# A helical minibinder against an Ectocarpus fibronectin type-III domain

A phenylalanine on one of the target's strands stood out at this site, an aromatic ring in a run of hydrophobic residues with an acidic residue at either end. The target was a fibronectin type-III domain-containing protein from Ectocarpus, possibly just one domain of it. All structures and binding effects here were computed, so they are plausible estimates rather than measurements.

Target sequence: MAVPQLQFKDCELDSITLSWERAEGTGYKLEFREILVSDWAGCRSIAIAPEQSSSTEMSTKVTGLNPSSSYIFRLYTVTAAGQEVGPGPEIAFDTEVVSCAPTNKSCCTIS

Starting 75-residue minibinder: NLSKEEKLQLLRKIKKKLRNSKLMQDSSSAKQLLDRGFFKIILMIKDGKASLKEIIIAIIEVIIEIIEFYIANNQ

Predicted complex (target, then binder):
């Protein structure tokens, strides 16, 4: 069973939105870490429930990220029995680079 | 001489510009080539063996791969 490839959908200063092709009858586990962290030990992860009668595209927004930063992601599919299959290919995506939003009084805001 | 973090900052800026360029034209396949190609460059930077020149060359190689994809698929 092939694990879907992760695609970039959008980003903000503190978040990255990913998408992937739905794998029938599976849940998912998305693991992520900052690019310069040396291994996956203690990494953050998100469990994503199986989607029923949904579109062919799965999507999730990963929050709590640092701006102007790169993160490595990898996806597992999770069977009904809870077996994790994978990980799929690793890929890196970036949060938004520090920017000055035209609607803000402050030129550059970083939380 | 640029640190790993400075090289990653440069790479993020270039990737964003390419992603917003007409070269991508809302092609999911081109975006996948961009993302996969830049991940390899990130690995080079993490390994500590990539000079700025080598990073620039690697970026050009990703662009060429995307162009070749369009040529092969727009005939």
């Amino acid at each position: 069973m092939a694990v879907p490839q992760l695609q970039f959908k959008d980003c903000e200063l503190d978040s990255i939105t990913l998408s992937w092709e739905r794998a029938e009858g599976t849940g998912y586990k998305l693991e992520f870490r900052e690019i310069l962290v040396s291994d996956w030990a203690g990494c953050r992860s998100i469990a994503i429930a199986p989607e029923q009668s949904s579109s062919t595209e799965m999507s999730t927004k990963v929050t709590g990220l640092n701006p102007s930063s790169s993160y490595i992601f990898r996806l597992y599919t999770v069977t009904a029995a809870g077996q994790e299959v994978g990980p799929g290919p690793e890929i890196a995506f970036d949060t938004e680079v520090v920017s000055c939003a035209p609607t803000n009084k402050s030129c550059c805001t970083i939380s | 001489n640029l640190s790993k973090e400075e090289k990653l900052q440069l790479l993020r800026k270039i990737k964003k510009k390419l992603r917003n360029s007409k070269l991508m034209q809302d092609s999911s396949s081109a975006k996948q080539l961009l993302d996969r190609g830049f991940f390899k460059i990130i690995l080079m930077i993490k390994d500590g063996k990539a000079s700025l020149k080598e990073i620039i060359i690697a970026i050009i190689e990703v662009i060429i791969e995307i162009i070749e994809f369009y040529i092969a698929n727009n005939q």

Each variant was built on, and compared with, the best design so far, called the reference. Mutations always refer to the binder.

## The strand surface and the serine patch

D35E, in helix 2, loosened the predicted grip on the target greatly. The binder's Asp35 had lain against target Ile91 and Phe93, whereas glutamate kept only Phe93. The binder's Lys15 traded its hydrogen bond to the backbone of target Ala92 for a salt bridge with Asp94, and binder Gln32 left target Gln7. Since the charge was unchanged, the extra methylene probably fitted poorly.

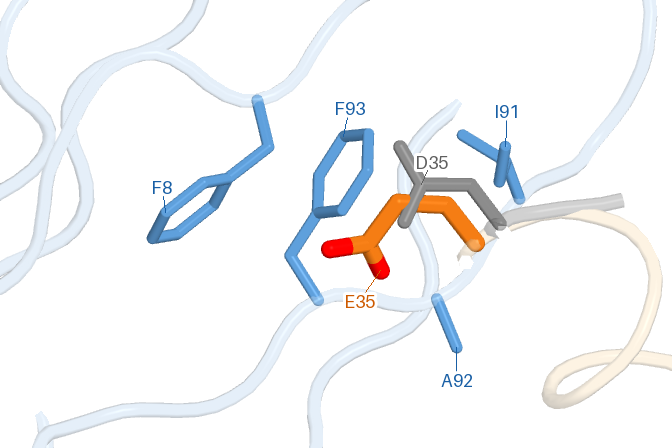
D35E near target Ile91 and Phe93, with the old side chain gray, the new one orange and target residues blue. In every panel, a dashed line is a polar contact in that particular model; only those that persist from model to model count as bonds in the text.

Following R12H, in helix 1, predicted binding was sharply reduced. The binder's Arg12 had hydrogen-bonded to target Ser70 and the backbone of Ser68 while resting against Ser69 and Asp94. With histidine, no reliable binding arrangement emerged. The shorter, mostly neutral ring presumably could not replace arginine's reach and hydrogen-bond donors.

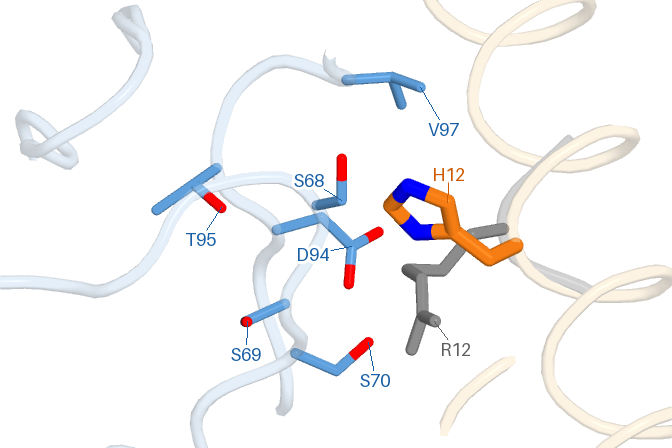
R12H beside target Ser68, Ser69, Ser70 and Asp94.

## The rim and a binder loop

The complex bearing Q32N, in helix 2, was likely no tighter or looser than the reference. Glutamine had leaned on target Gln7, while the shorter asparagine only grazed target Gln5, suggesting that this rim contact contributed little.

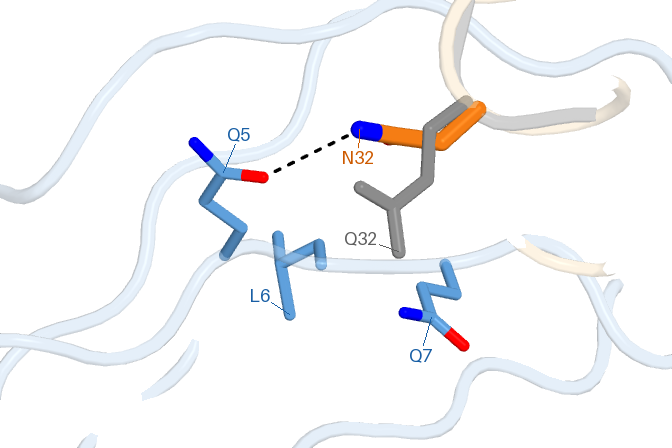
Q32N near target Gln5 and Gln7.

Predicted affinity after D26K turned out essentially unchanged. Neither aspartate nor lysine made lasting contact with the target from this binder loop, which probably explained the tolerance of a charge reversal. The starting design remained the reference.

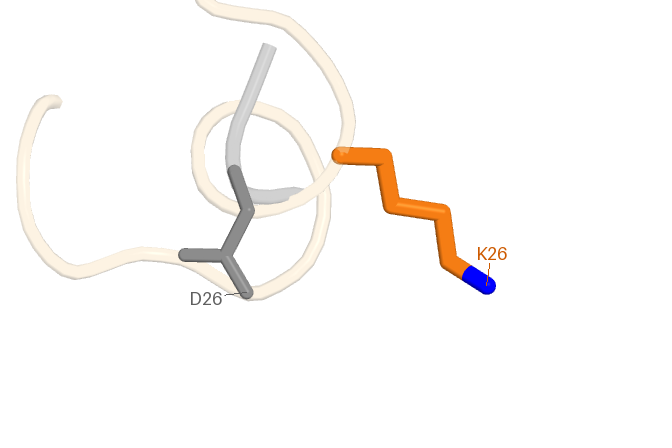
D26K, with no target residue close enough to be drawn.

## Helix 2, facing the target and away from it

With R19A in helix 1 and F39R in helix 2, the binder was predicted to bind far more loosely. Its Arg19 had rested on target Phe8, and its Phe39 on Ile72, Glu90, Ile91 and Ala92. The variant could not be placed with confidence. Putting a charge on that largely hydrophobic patch was a plausible cause, but so was shortening Arg19.

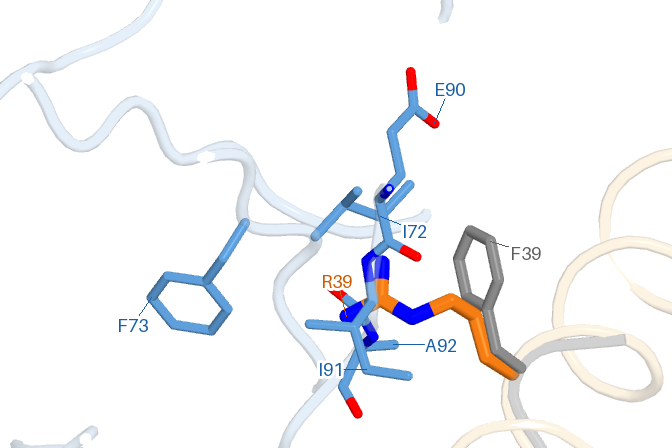
F39R, laid onto the reference pose, near target Ile72, Glu90, Ile91 and Ala92.

L34M, in helix 2, tightened the modelled grip, and this variant became the reference. Neither leucine nor methionine touched the target consistently, so their contacts did not explain the gain. Flexible methionine may have altered packing within the binder.

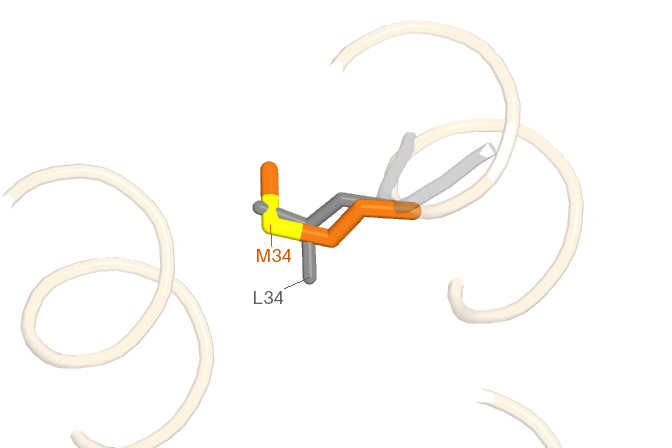
L34M, with no target residue within drawing range.

## Helix 1 and the neighboring strands

Following R12E and K15Q, both in helix 1, computed binding fell steeply. The binder's Arg12 had engaged target Ser68, Ser69, Ser70 and Asp94, and its Lys15 had hydrogen-bonded to the Ala92 backbone. No dependable pose remained. Removing both positive charges and placing an acid near target Asp94 could have caused repulsion, though the mutations' shares were inseparable.

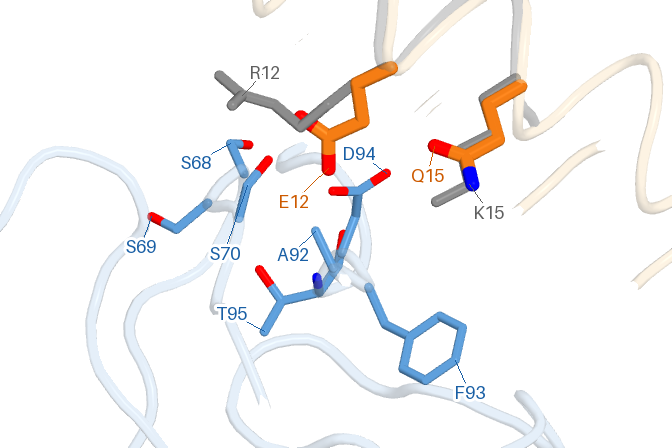
R12E and K15Q, laid onto the reference pose, near target Ser68, Ser70, Ala92 and Asp94.

The complex bearing R12Y was likely far looser than the reference. Arginine's hydrogen bonds to the target serines gave way to an uncertain placement of the whole binder. Tyrosine offered size and a hydroxyl, but its rigid, uncharged ring apparently suited this polar patch no better than histidine's.

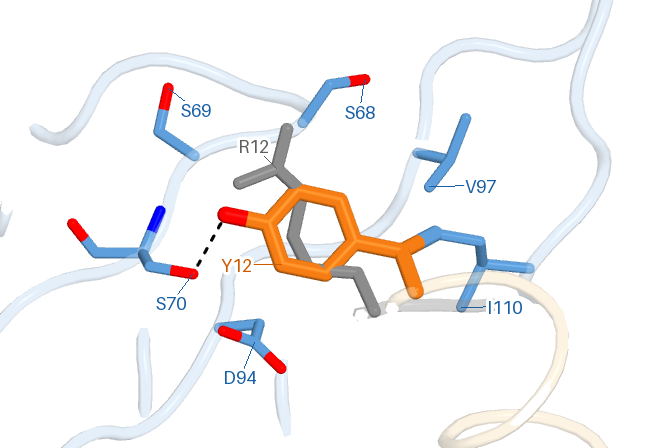
R12Y beside target Ser68, Ser69, Ser70 and Asp94.

Predicted affinity after R19E and D35S came out much lower. The binder's Arg19 had covered target Phe8, and its Asp35 had met Ile91 and Phe93, but the variant had no trustworthy pose. Glutamate lacked arginine's attraction to an aromatic ring and serine offered less packing surface, so either could have been responsible.

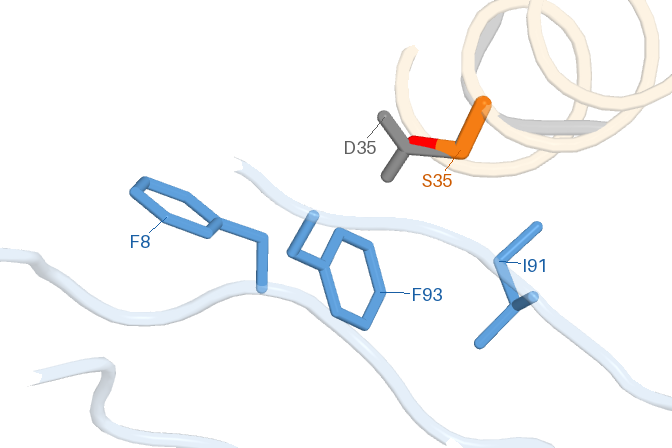
D35S, laid onto the reference pose, near target Phe8, Ile91 and Phe93.

Once K16M in helix 1 and D35H in helix 2 were introduced, the binder was expected to hold much more loosely. Methionine could not reproduce the salt bridge from binder Lys16 to target Glu96, and histidine brought a bulkier ring toward target Ile91 and Phe93. The pose became unreliable, and neither mutation could be blamed individually.

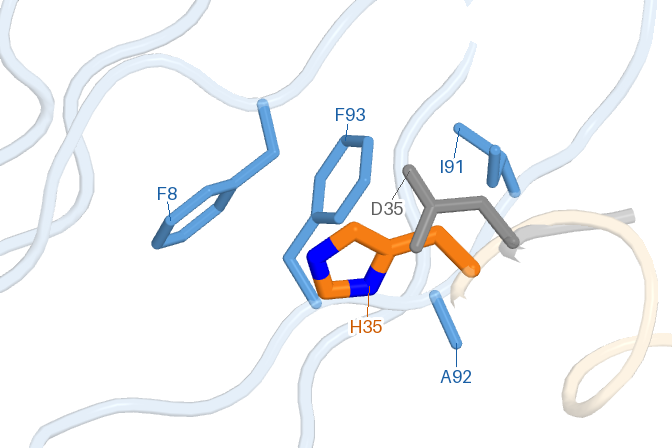
D35H near target Ile91, Ala92 and Phe93.

## The target loop around Ile35 and Leu36

The modelled grip of the K46W variant loosened considerably. In helix 2, Lys46 had lain against target Ile35 and hydrogen-bonded to its backbone, despite the like charge of target Arg33 nearby. Tryptophan settled on target Leu36 instead, while binder Leu8 lost Leu36 and binder Arg12 lost its packing on target Ser68. The large ring probably disturbed the seating of helix 1, outweighing any relief from repulsion.

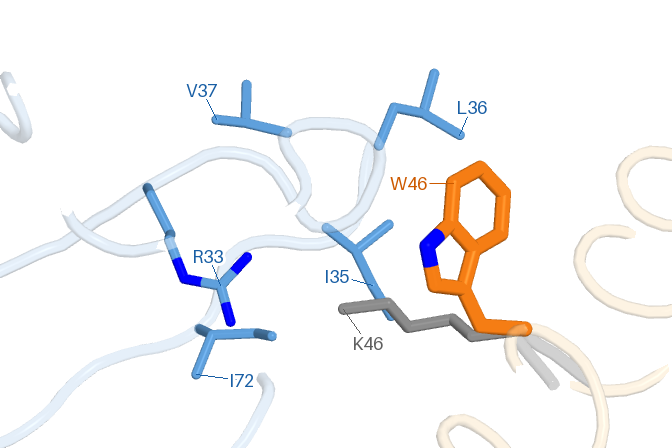
K46W near target Arg33, Ile35 and Leu36.

Following K4I in helix 1 and I42A in helix 2, predicted binding was enhanced, and both joined L34M in the reference. The binder's Lys4 had made no lasting contact, whereas isoleucine brushed target Leu36. Its Ile42 had pressed on target Ile35, which alanine only skimmed. Binder Lys15 also gained a salt bridge with target Asp94. Less bulk at position 42 or a hydrophobic group at position 4 might have helped, but neither was tested alone.

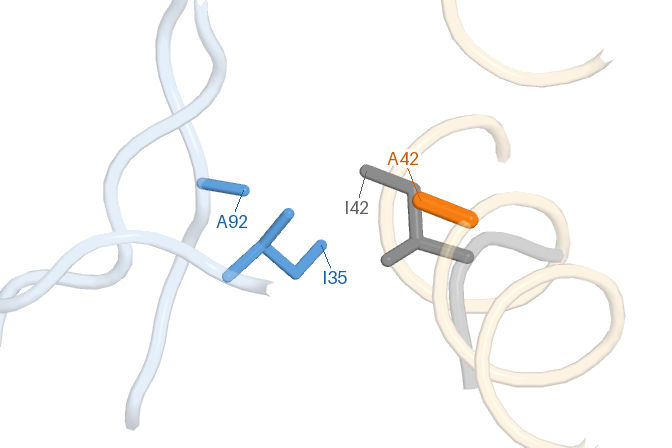
I42A near target Ile35 and Ala92.

## The glutamine rim and off-interface positions

The complex bearing Q32N and E68I was likely about as tight as the reference. Asparagine grazed target Gln5 and Gln7, just as glutamine did in this background. Binder position 68, in helix 3, stayed clear of the target as either glutamate or isoleucine, so the interface hardly changed.

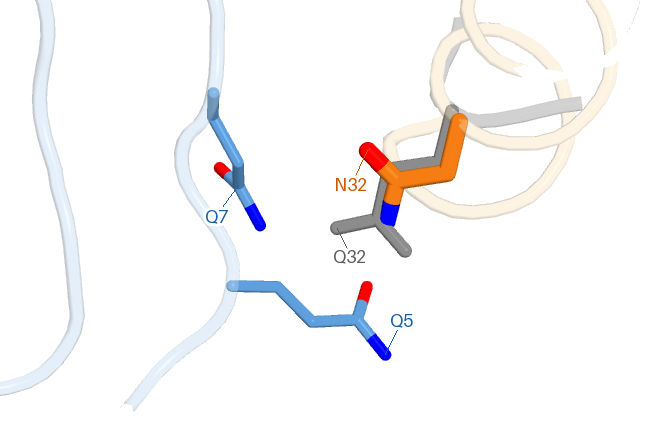
Q32N beside target Gln5 and Gln7.

Computed affinity after Q32N alone also proved about the same. The shorter amide kept a faint touch on target Gln5 and gave up Gln7, again suggesting that little depended on these contacts.

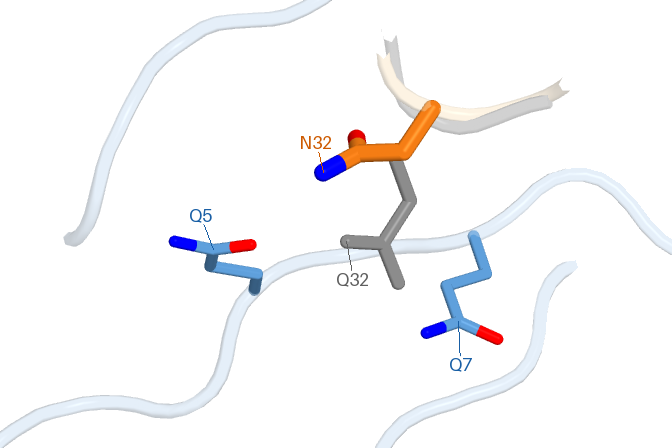
Q32N, with target Gln5 and Gln7 drawn nearby.

With Q32N and F38M, both in helix 2, the binder was predicted to bind much as before. Asparagine still skimmed target Gln5 and Gln7, and neither phenylalanine nor methionine at position 38 engaged the target steadily. Binder Lys46 lost its hydrogen bond to the backbone of target Ile35 at no evident cost, so that bond alone seemed an unlikely explanation for the K46W result. None of these mutations was kept.

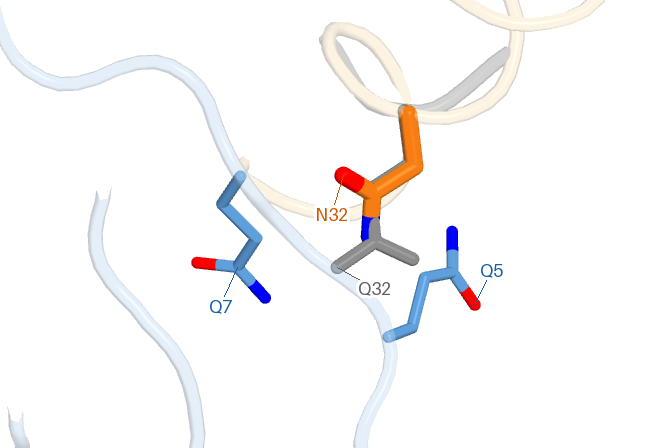
Q32N facing target Gln5 and Gln7.

## Leu36 and the patches beyond it

L8A with R12M, both in helix 1, loosened the predicted grip. Alanine gave up leucine's contact with target Leu36. Methionine preserved arginine's packing on target Ser68, Ser69 and Asp94, but not its hydrogen bonds. Elsewhere, binder Gln9 hydrogen-bonded to the Ser68 backbone and binder Lys46 reached Leu36. The decline was milder than with histidine, glutamate or tyrosine at position 12, perhaps because a long, flexible, non-acidic chain still fitted. How much came from L8A was unresolved.

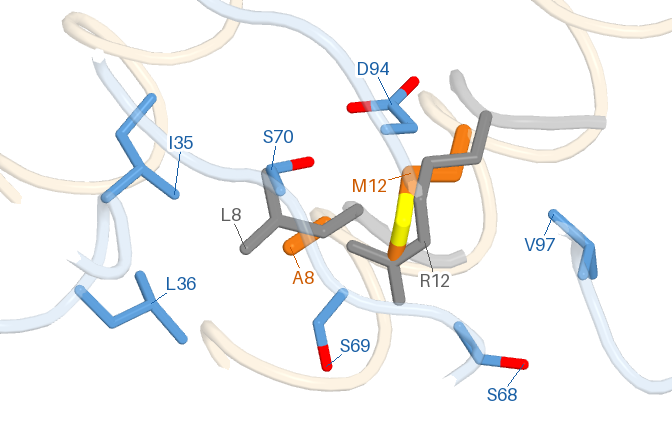
R12M and L8A near target Leu36, Ser68, Ser69, Ser70 and Asp94.

Following I4F in helix 1 and F39L in helix 2, modelled binding was reduced. The binder's Phe4 sat more fully on target Leu36 than isoleucine had, but its Leu8 lost that contact. Leu39 retained phenylalanine's target partners, Ile72, Glu90, Ile91 and Ala92. Binder Gln32, Leu43 and Lys46 gained contacts with the target's Leu6 backbone, Ile35 and Leu36, respectively, without compensating. Either displacement of Leu8 or thinner coverage by Leu39 could have accounted for the decline.

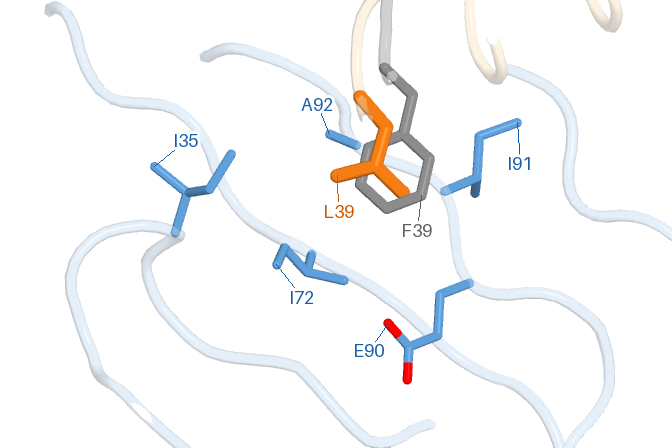
F39L near target Ile72, Glu90, Ile91 and Ala92.

## The rim at Gln7

The complex bearing S28K, in helix 2, was likely no different from the reference. Serine had made no steady contact, while the longer lysine reached target Gln7. Touching this rim apparently added little, and the mutation was not kept.

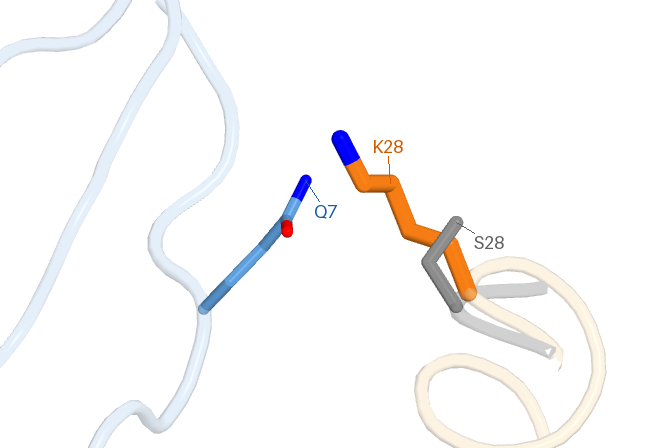
S28K beside target Gln7.

## What the target wants

The best design carried K4I, L34M and I42A. It had a confidently modelled interface and was predicted to bind far better than the starting design.

Final sequence: NLSIEEKLQLLRKIKKKLRNSKLMQDSSSAKQLMDRGFFKIALMIKDGKASLKEIIIAIIEVIIEIIEFYIANNQ

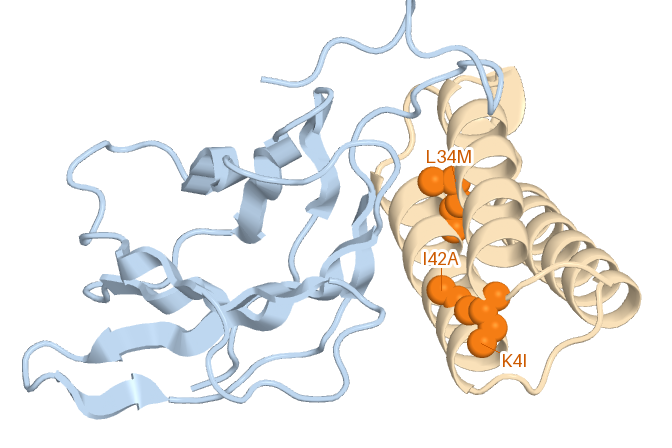
The final complex, with the target pale blue, the binder pale orange and side chains that differ from the start as orange spheres.

The predictions favored arginine at binder position 12, donating hydrogen bonds to target Ser68 and Ser70, a compact aspartate at 35 against target Ile91 and Phe93, and lysine at 46 along target Ile35. Single mutations supported each of these choices.

On evidence from paired mutations only, they also favored keeping the binder's Phe39 on the patch around target Ile72 and Ile91, Leu8 on Leu36, Lys15 near Ala92 and Asp94, Lys16 opposite Glu96, and Arg19 on Phe8. The predicted gains came from the binder's Met34 and from Ile4 together with Ala42, all with little or no direct target contact.

The predictions argued against rings at binder position 12, a longer acid at 35, tryptophan at 46 and, less certainly, stripping positive charge from the face of helix 1. The substitutions tried at binder positions 26, 28, 32, 38 and 68 made little computed difference.